The target is a 3'-5' exonuclease from Pistricoccus aurantiacus.

Target sequence: MFKTWRRIVDRRRQSDGYYGWLFNPYTGNELVAIDCETTGPDPRSAELVAIGAIKLRDARLLVSDALELRLTPPASLAGNSIRFHGLRRIDLENGIERRDALQHFLEFVGNRPLVSWGIDFDLMILNRYLRAEFDFELPNARLDVAKRYAQRQRCAYSPPEPAPCFKAACRSLDIPLIQRSPLGNAMGAGLLHLRLAREDRSPSLARLAAPTHKVSSKEFLS

Starting minibinder sequence: MSEEELEEILEELEKWRKVLEEFGIDISPIKDKREKVKKFFERHGKPFDAAFLALLAEFEEEE

The two are predicted to dock like this:
């Protein structure tokens, strides 16, 4: 509810601006899988270190259409950055400024739907930065692979006690992980999405491989 | 790079082969091109995932 209201306000503010087109409905057949590397687990205070993104079209991963951005760490990183002065200076000069990184990201994703493992965490951090730099939040549709996977697991009579783990989900669905990096994680999240979407379209395959009950994928559409 | 590092890369590529073919990318020829893989990853250096994606993009080309 509040998100829809914010989107209406942002759309009006941006209608004549450079980014007004982001608020147009997406009518294509692409998705963008994303992942963010951050300094901590609280999205209200964590700082963005890197972004990985890769496009999907229909049921295909577009490996030549990928993005990896590494940001210059902000001066407000915990006091540990002062203690690593020499190494941190080298790392800072290898990154790009926050506003420029966000511009590259916006141009790469466009108004395409976004998919991630736990996408609300990523978007809370990105939107904090976007509000500061551009005065809007991302209007893109979002798909959360972690929520979809959790629904699939709830078909079991004895659901697991801990929250689903990205690595375990990839293992369960035979999705390899190359490295624990933003781009590798974005790729893994994208492939998880494609595999789960395939299960929804092929109930007989899902019956052979899945637990007793199936989970509806209707929530991925909104 | 060491032979152990190359073997790890080749094993990881084989894990990806089946998944990638399902989603439209055939890397079957790569297992016969061990030296090409070694030279490619040495040329691109770290990080592994960026070099891997660049290699896969060569296979995604119109062939």
């Amino acid at each position: 509810m509040f998100k829809t209201w914010r989107r209406i306000v942002d759309r009006r503010r941006q209608s004549d601006g450079y980014y007004g087109w982001l608020f147009n409905p997406y009518t294509g057949n692409e998705l963008v899988a994303i992942d963010c590397e951050t300094t901590g687990p609280d999205p209200r205070s964590a700082e963005l270190v890197a972004i990985g993104a890769i496009k999907l079209r229909d049921a295909r991963l577009l490996v030549s259409d990928a993005l990896e951005l590494r940001l210059t760490p902000p001066a407000s990183l915990a006091g540990n950055s002062i203690r690593f002065h020499g190494l941190r200076r080298i790392d800072l000069e290898n990154g790009i400024e926050r506003r420029d990184a966000l511009q590259h990201f916006l141009e790469f994703v466009g108004n395409r739907p976004l998919v991630s493992w736990g996408i609300d965490f990523d978007l809370m951090i990105l939107n904090r930065y976007l509000r500061a730099e551009f005065d809007f939040e991302l209007p893109n549709a979002r798909l959360d692979v972690a929520k979809r996977y959790a629904q699939r697991q709830r078909c079991a009579y004895s659901p697991p006690e801990p929250a689903p783990c990205f690595k375990a989900a990839c293992r369960s669905l035979d999705i390899p992980l190359i490295q624990r990096s933003p781009l590798g994680n974005a790729m893994g999240a994208g492939l998880l999405h494609l595999r789960l979407a395939r299960e929804d379209r092929s109930p007989s395959l899902a019956r052979l491989a899945a637990p007793t009950h199936k989970v509806s994928s209707k929530e991925f559409l909104s | 790079m060491s032979e152990e590092e190359l073997e790890e890369i080749l094993e990881e590529l084989e894990k990806w082969r089946k998944v990638l073919e399902e989603f439209g990318i055939d890397i079957s020829p790569i297992k016969d091109k061990r030296e090409k893989v070694k030279k490619f990853f040495e040329r691109h250096g770290k990080p592994f995932d960026a070099a891997f994606l660049a290699l896969l993009a060569e296979f995604e080309e119109e062939e």

All structures and binding outcomes described here are computed predictions, not measurements.

## Mutant 1: F23L/E60F

F23, in the binder's first helix, packs against target L191 and L194. E60, in its third helix, lies against target L62 and V63 and hydrogen-bonds to S64. By the model's reckoning, the F23L/E60F mutant binds more weakly than the parent sequence, the best design so far. No reliable bound structure emerges. A smaller hydrophobic side chain and the loss of a hydrogen-bonding carboxylate could each contribute.

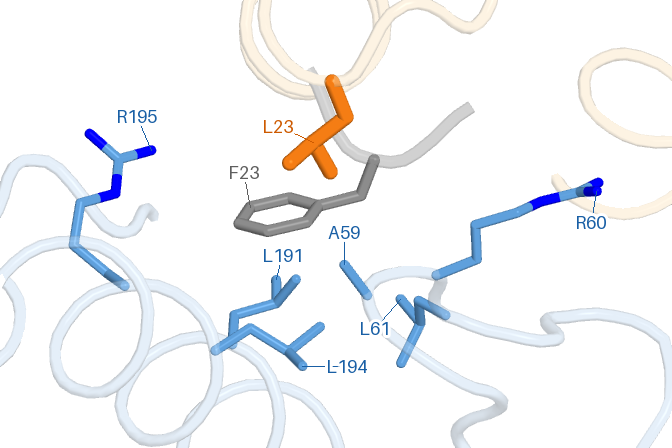
F23L overlaid on the parent pose near target L191 and L194, with the old side chain gray, the new one orange and target residues blue. Here and below, any dashes link polar atoms that lie close in one sampled model; a bond that most other predictions lack is treated as absent in the text.

## Mutant 2: F23L/L53E

F23L is now paired with a substitution at L53, which rests on target L183 and M187 from the third helix. With both made, the binder is expected to bind worse. Its placement is uncertain, but burying a charge against these nonpolar residues is probably costly.

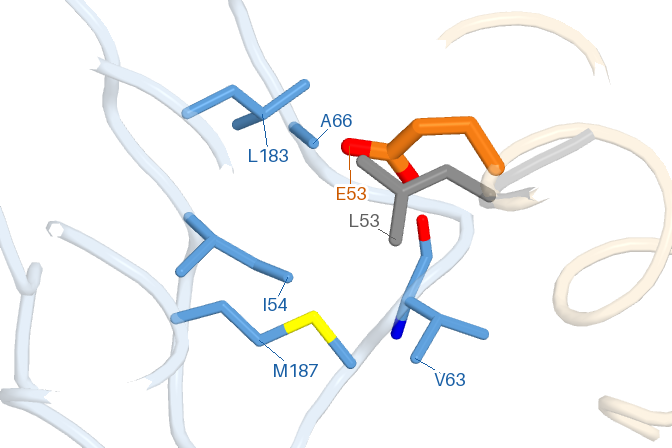
L53E overlaid on the parent pose near target L183 and M187.

## Mutant 3: D49K/L53D

Binder D49 hydrogen-bonds to target S181, one helical turn from L53 and its hydrophobic contacts. Modeling suggests that D49K/L53D loses affinity, and the complex is poorly defined. Lysine cannot accept a hydrogen bond as aspartate does, and D53 brings charge to a nonpolar patch, so either may be responsible.

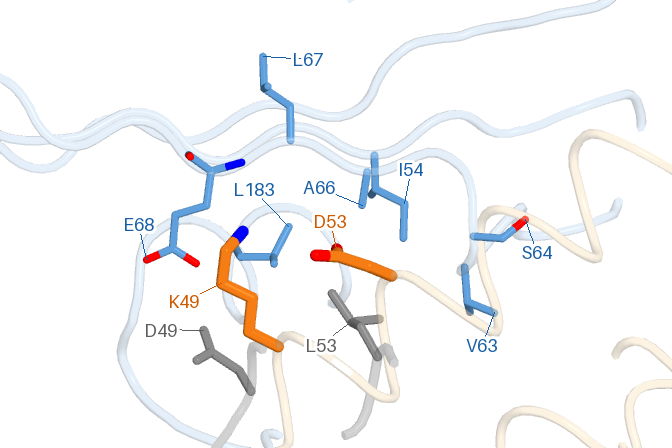
D49K/L53D overlaid on the parent pose near target V63, S64 and L183.

## Mutant 4: L53A

Here the leucine touching target L183 and M187 is shortened to alanine, with no other substitution. The model rates this mutant a weaker binder than the parent sequence and cannot place it confidently. Since alanine adds no charge, the position appears to need hydrophobic bulk.

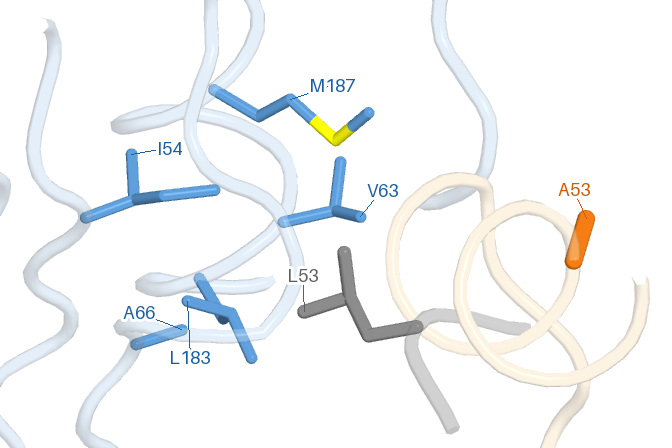
L53A overlaid on the parent pose near target L183 and M187.

## Mutant 5: F23L

The ring that meets target L191 and L194 is replaced on its own. If F23L is made, binding is predicted to worsen, with no dependable pose. Leucine is hydrophobic but probably fills less of the site than the broad, flat ring. This substitution alone could therefore account for the first two outcomes.

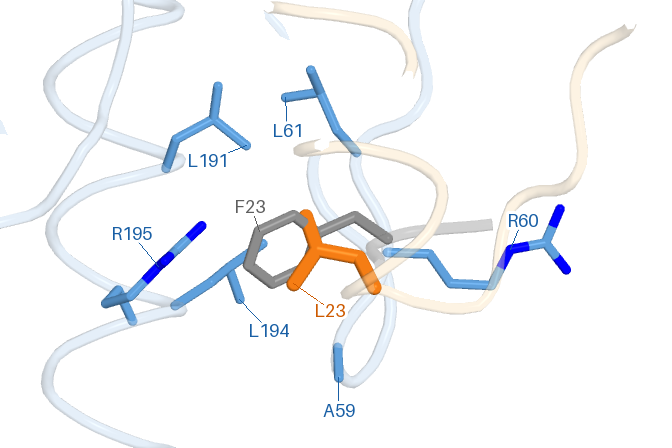
F23L overlaid on the parent pose near target L191, L194 and R195.

## Mutant 6: F23L/L53V

Both hydrophobic residues shrink, F23 against target L191 and L194, and L53 against L183 and M187. The calculations suggest a loss of affinity and leave the binding mode unsettled. Valine may reach less far than leucine, but its effect cannot be separated from that of F23L.

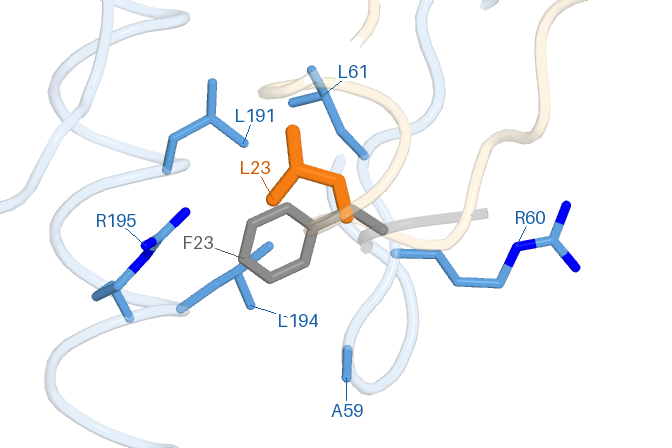
F23L, from the double mutant, overlaid on the parent pose near target L191 and L194.

## Mutant 7: F52H

F52, in the binder's third helix, packs against I178 in a target loop. In the model, F52H is a weaker binder than the parent sequence and has no well-defined position. Histidine keeps a ring, but a smaller, more polar one that probably suits isoleucine less well.

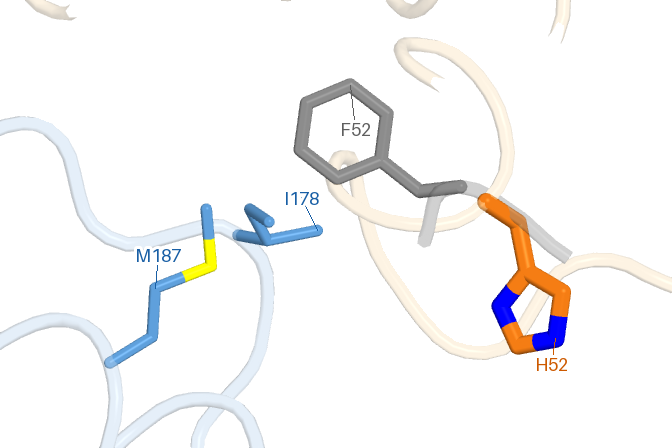
F52H overlaid on the parent pose near target I178 and M187.

## Mutant 8: F23E

Glutamate replaces the phenylalanine lying on target L191 and L194. With this substitution the binder is expected to bind worse, and no trustworthy complex forms. Although target arginines are nearby, a carboxylate apparently cannot make up for the ring's packing.

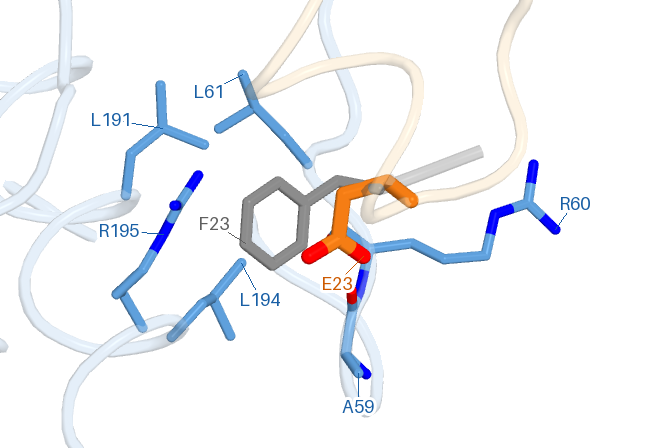
F23E overlaid on the parent pose near target R60, L191, L194 and R195.

## Mutant 9: E61T/E63A

Binder E61 sits near the end of the third helix and E63 in the tail, and neither makes a steady target contact. Modeling suggests that E61T/E63A gains a great deal of affinity, and it becomes the parent sequence. T61 only grazes target S64, and A63 has no lasting partner. Elsewhere, binder F23 gains a backbone-to-backbone hydrogen bond with target L61.

The local contacts do not explain so large a gain. Removing two charges from a very acidic tail may ease repulsion, but neither substitution can be credited alone.

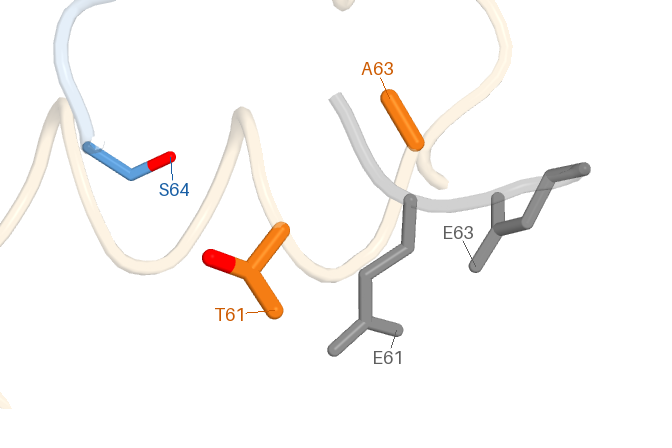
E61T/E63A shown with target S64.

## Mutant 10: A57L/E60K

Binder A57 lies against target S64. E60 packs on target L62 and V63 and hydrogen-bonds to the V63 and S64 backbone and to the S64 side chain. The model judges A57L/E60K a far weaker binder than the new parent sequence, with no reliable placement. Leucine may crowd S64, while lysine cannot accept the hydrogen bonds that glutamate does.

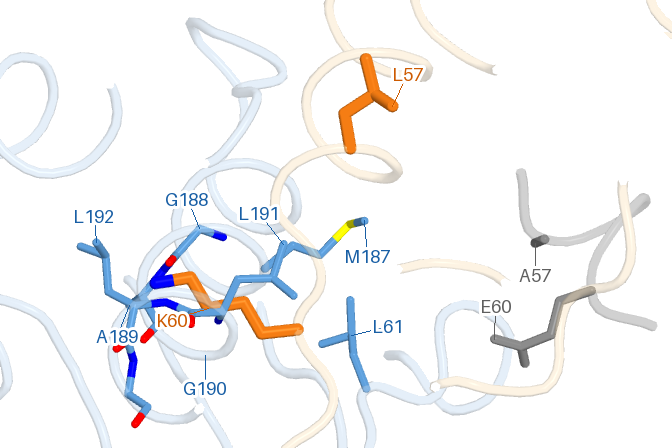
A57L/E60K overlaid on the parent pose near target L61, M187 and L191.

## Mutant 11: A57K/E60S

The same two binder residues beside target S64 now become lysine and serine. If these substitutions are made, binding is predicted to be much worse. The pose is uncertain, but lysine may be too large for the alanine's space, and serine too short to reach the glutamate's partners.

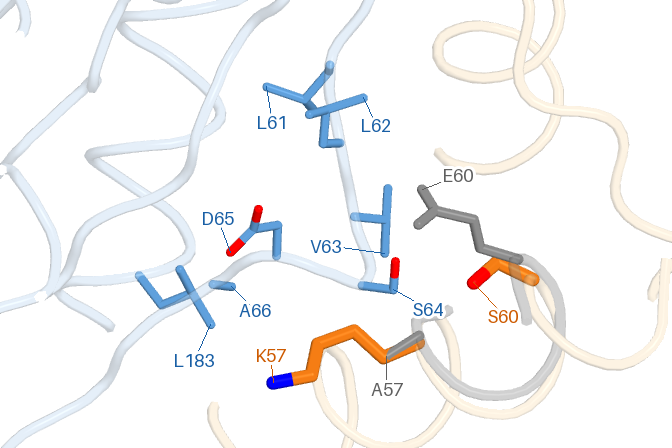
A57K/E60S shown with target L62, V63 and S64.

## Mutant 12: F23V/F52W

In the parent sequence, F23 packs on target L191, L194, R195 and R198 and bonds to the L61 backbone, while F52 touches target I178. The calculations suggest a large loss of affinity for F23V/F52W and give no convincing complex. Valine probably underfills the site, in keeping with F23L. Whether tryptophan is tolerated at 52 remains open.

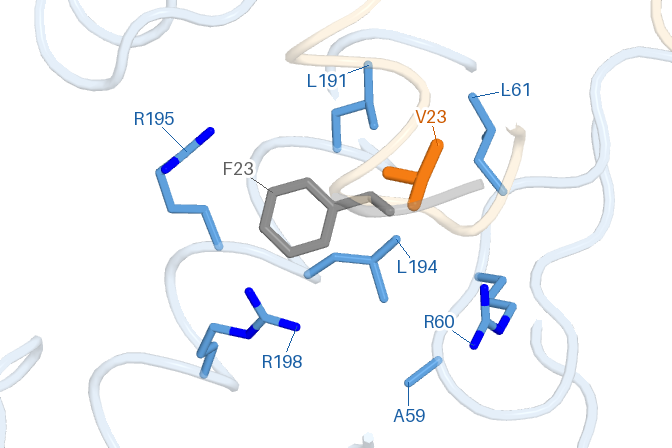
F23V overlaid on the parent pose near target L191, L194, R195 and R198.

## Mutant 13: G24D/E60M

G24, in the loop after the binder's first helix, makes a backbone hydrogen bond to target R60. Binder E60 holds target residues L62 to S64. By the model's estimate, G24D/E60M binds far more weakly than the parent sequence, and its position is unresolved. Aspartate may strain a turn suited to glycine, and methionine offers length without a carboxylate.

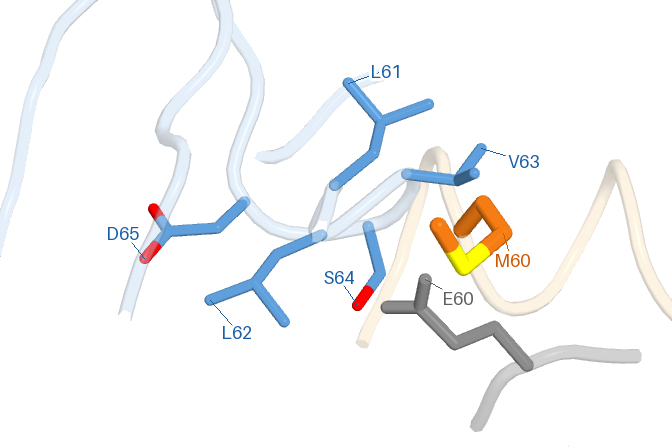
E60M overlaid on the parent pose near target L62, V63 and S64.

## Mutant 14: E22Q/D49M

E22, in the binder's first helix, forms salt bridges with target R195 and R198, and D49 now lies against target I178. With both acids replaced, the binder is expected to bind much worse. No dependable structure results. Glutamine keeps the shape of glutamate but not the charge that pairs with arginine, a plausible cause, though D49M may share the blame.

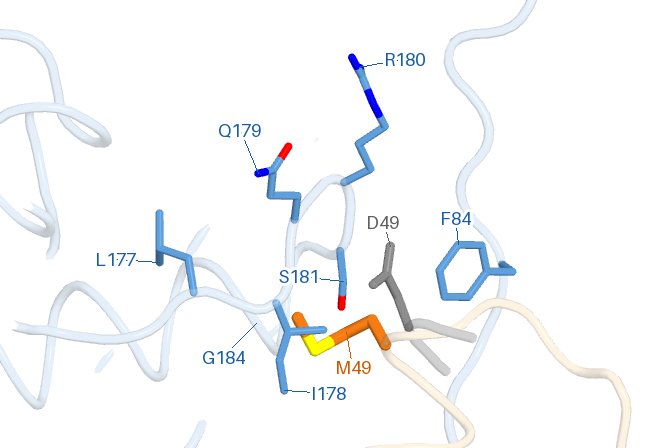
D49M overlaid on the parent pose near target I178, R180 and S181.

## Mutant 15: L20G/A57G

L20, in the binder's first helix, packs on target V63, and A57 touches the neighboring S64. Modeling suggests that L20G/A57G loses much affinity, with no settled binding mode. The glycines remove packing surface and may also loosen both helices.

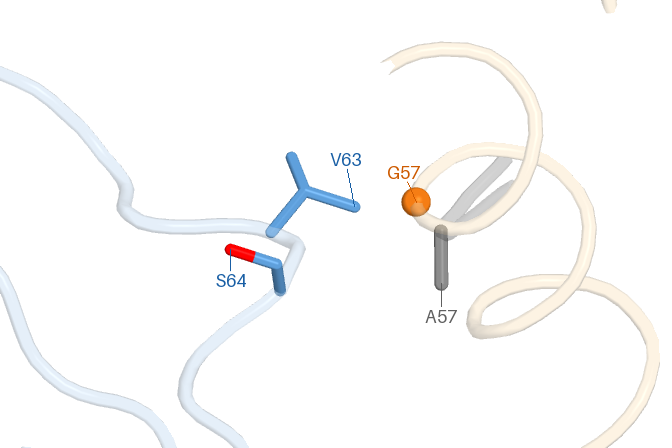
A57G shown with target V63 and S64.

## Mutant 16: T61R

Binder T61 makes only glancing contact with target S64. By the model's reckoning, T61R is a stronger binder than the parent sequence, and it is carried forward. R61 still just brushes S64, but binder I25 gains packing on target L62, and A57 gains a backbone hydrogen bond to S64. F23 loses its contact with target L191. Arginine may help by further offsetting the tail's negative charge, although its own contacts do not explain the gain.

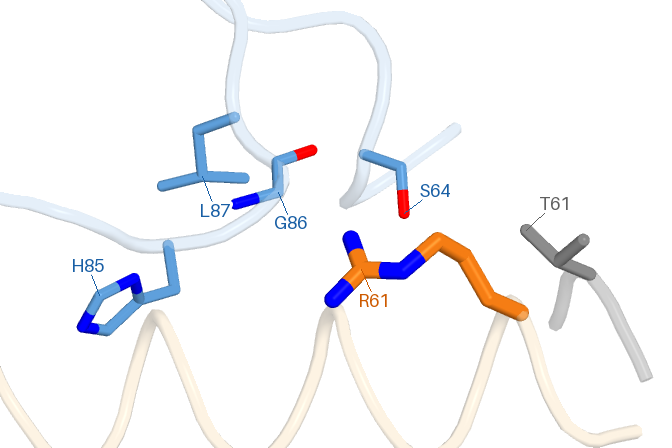
T61R shown with target S64, H85, G86 and L87.

## What the target favors

The best design overall carries E61R/E63A relative to the start. It is predicted to bind far better, with a confidently modeled interface.

Final sequence: MSEEELEEILEELEKWRKVLEEFGIDISPIKDKREKVKKFFERHGKPFDAAFLALLAEFEREA

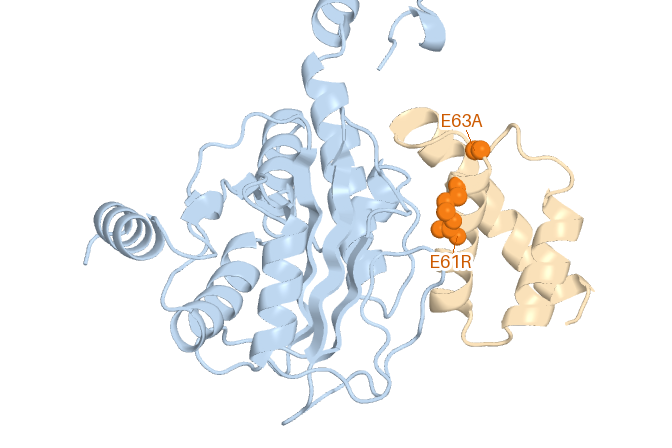
The final complex, with the target pale blue, the binder pale orange and the side chains that differ from the start as orange spheres.

The predictions favor a hydrophobic core with full-sized side chains. Single substitutions support phenylalanine at binder position 23, against target L194, R195 and R198; phenylalanine at 52, against I178; and leucine at 53, against I178, L183 and M187. Binder W16 and V19, never varied, cover target P176 and L191, while L20 and I25 meet V63 and L62.

Around this core, the modeled complex pairs binder E22 with target R195 and R198, D49 with R180, and E60 with V63 and S64. The small residues G24 and A57 make backbone hydrogen bonds to target R60 and S64. Keeping these five looks prudent, although each was changed only alongside another substitution.

The predictions argue against shrinking the core or making it polar, and against stripping acids that have target partners. They favor replacing the unpaired glutamates at the binder's C-terminal end, with arginine at 61 and alanine at 63 the best combination tried.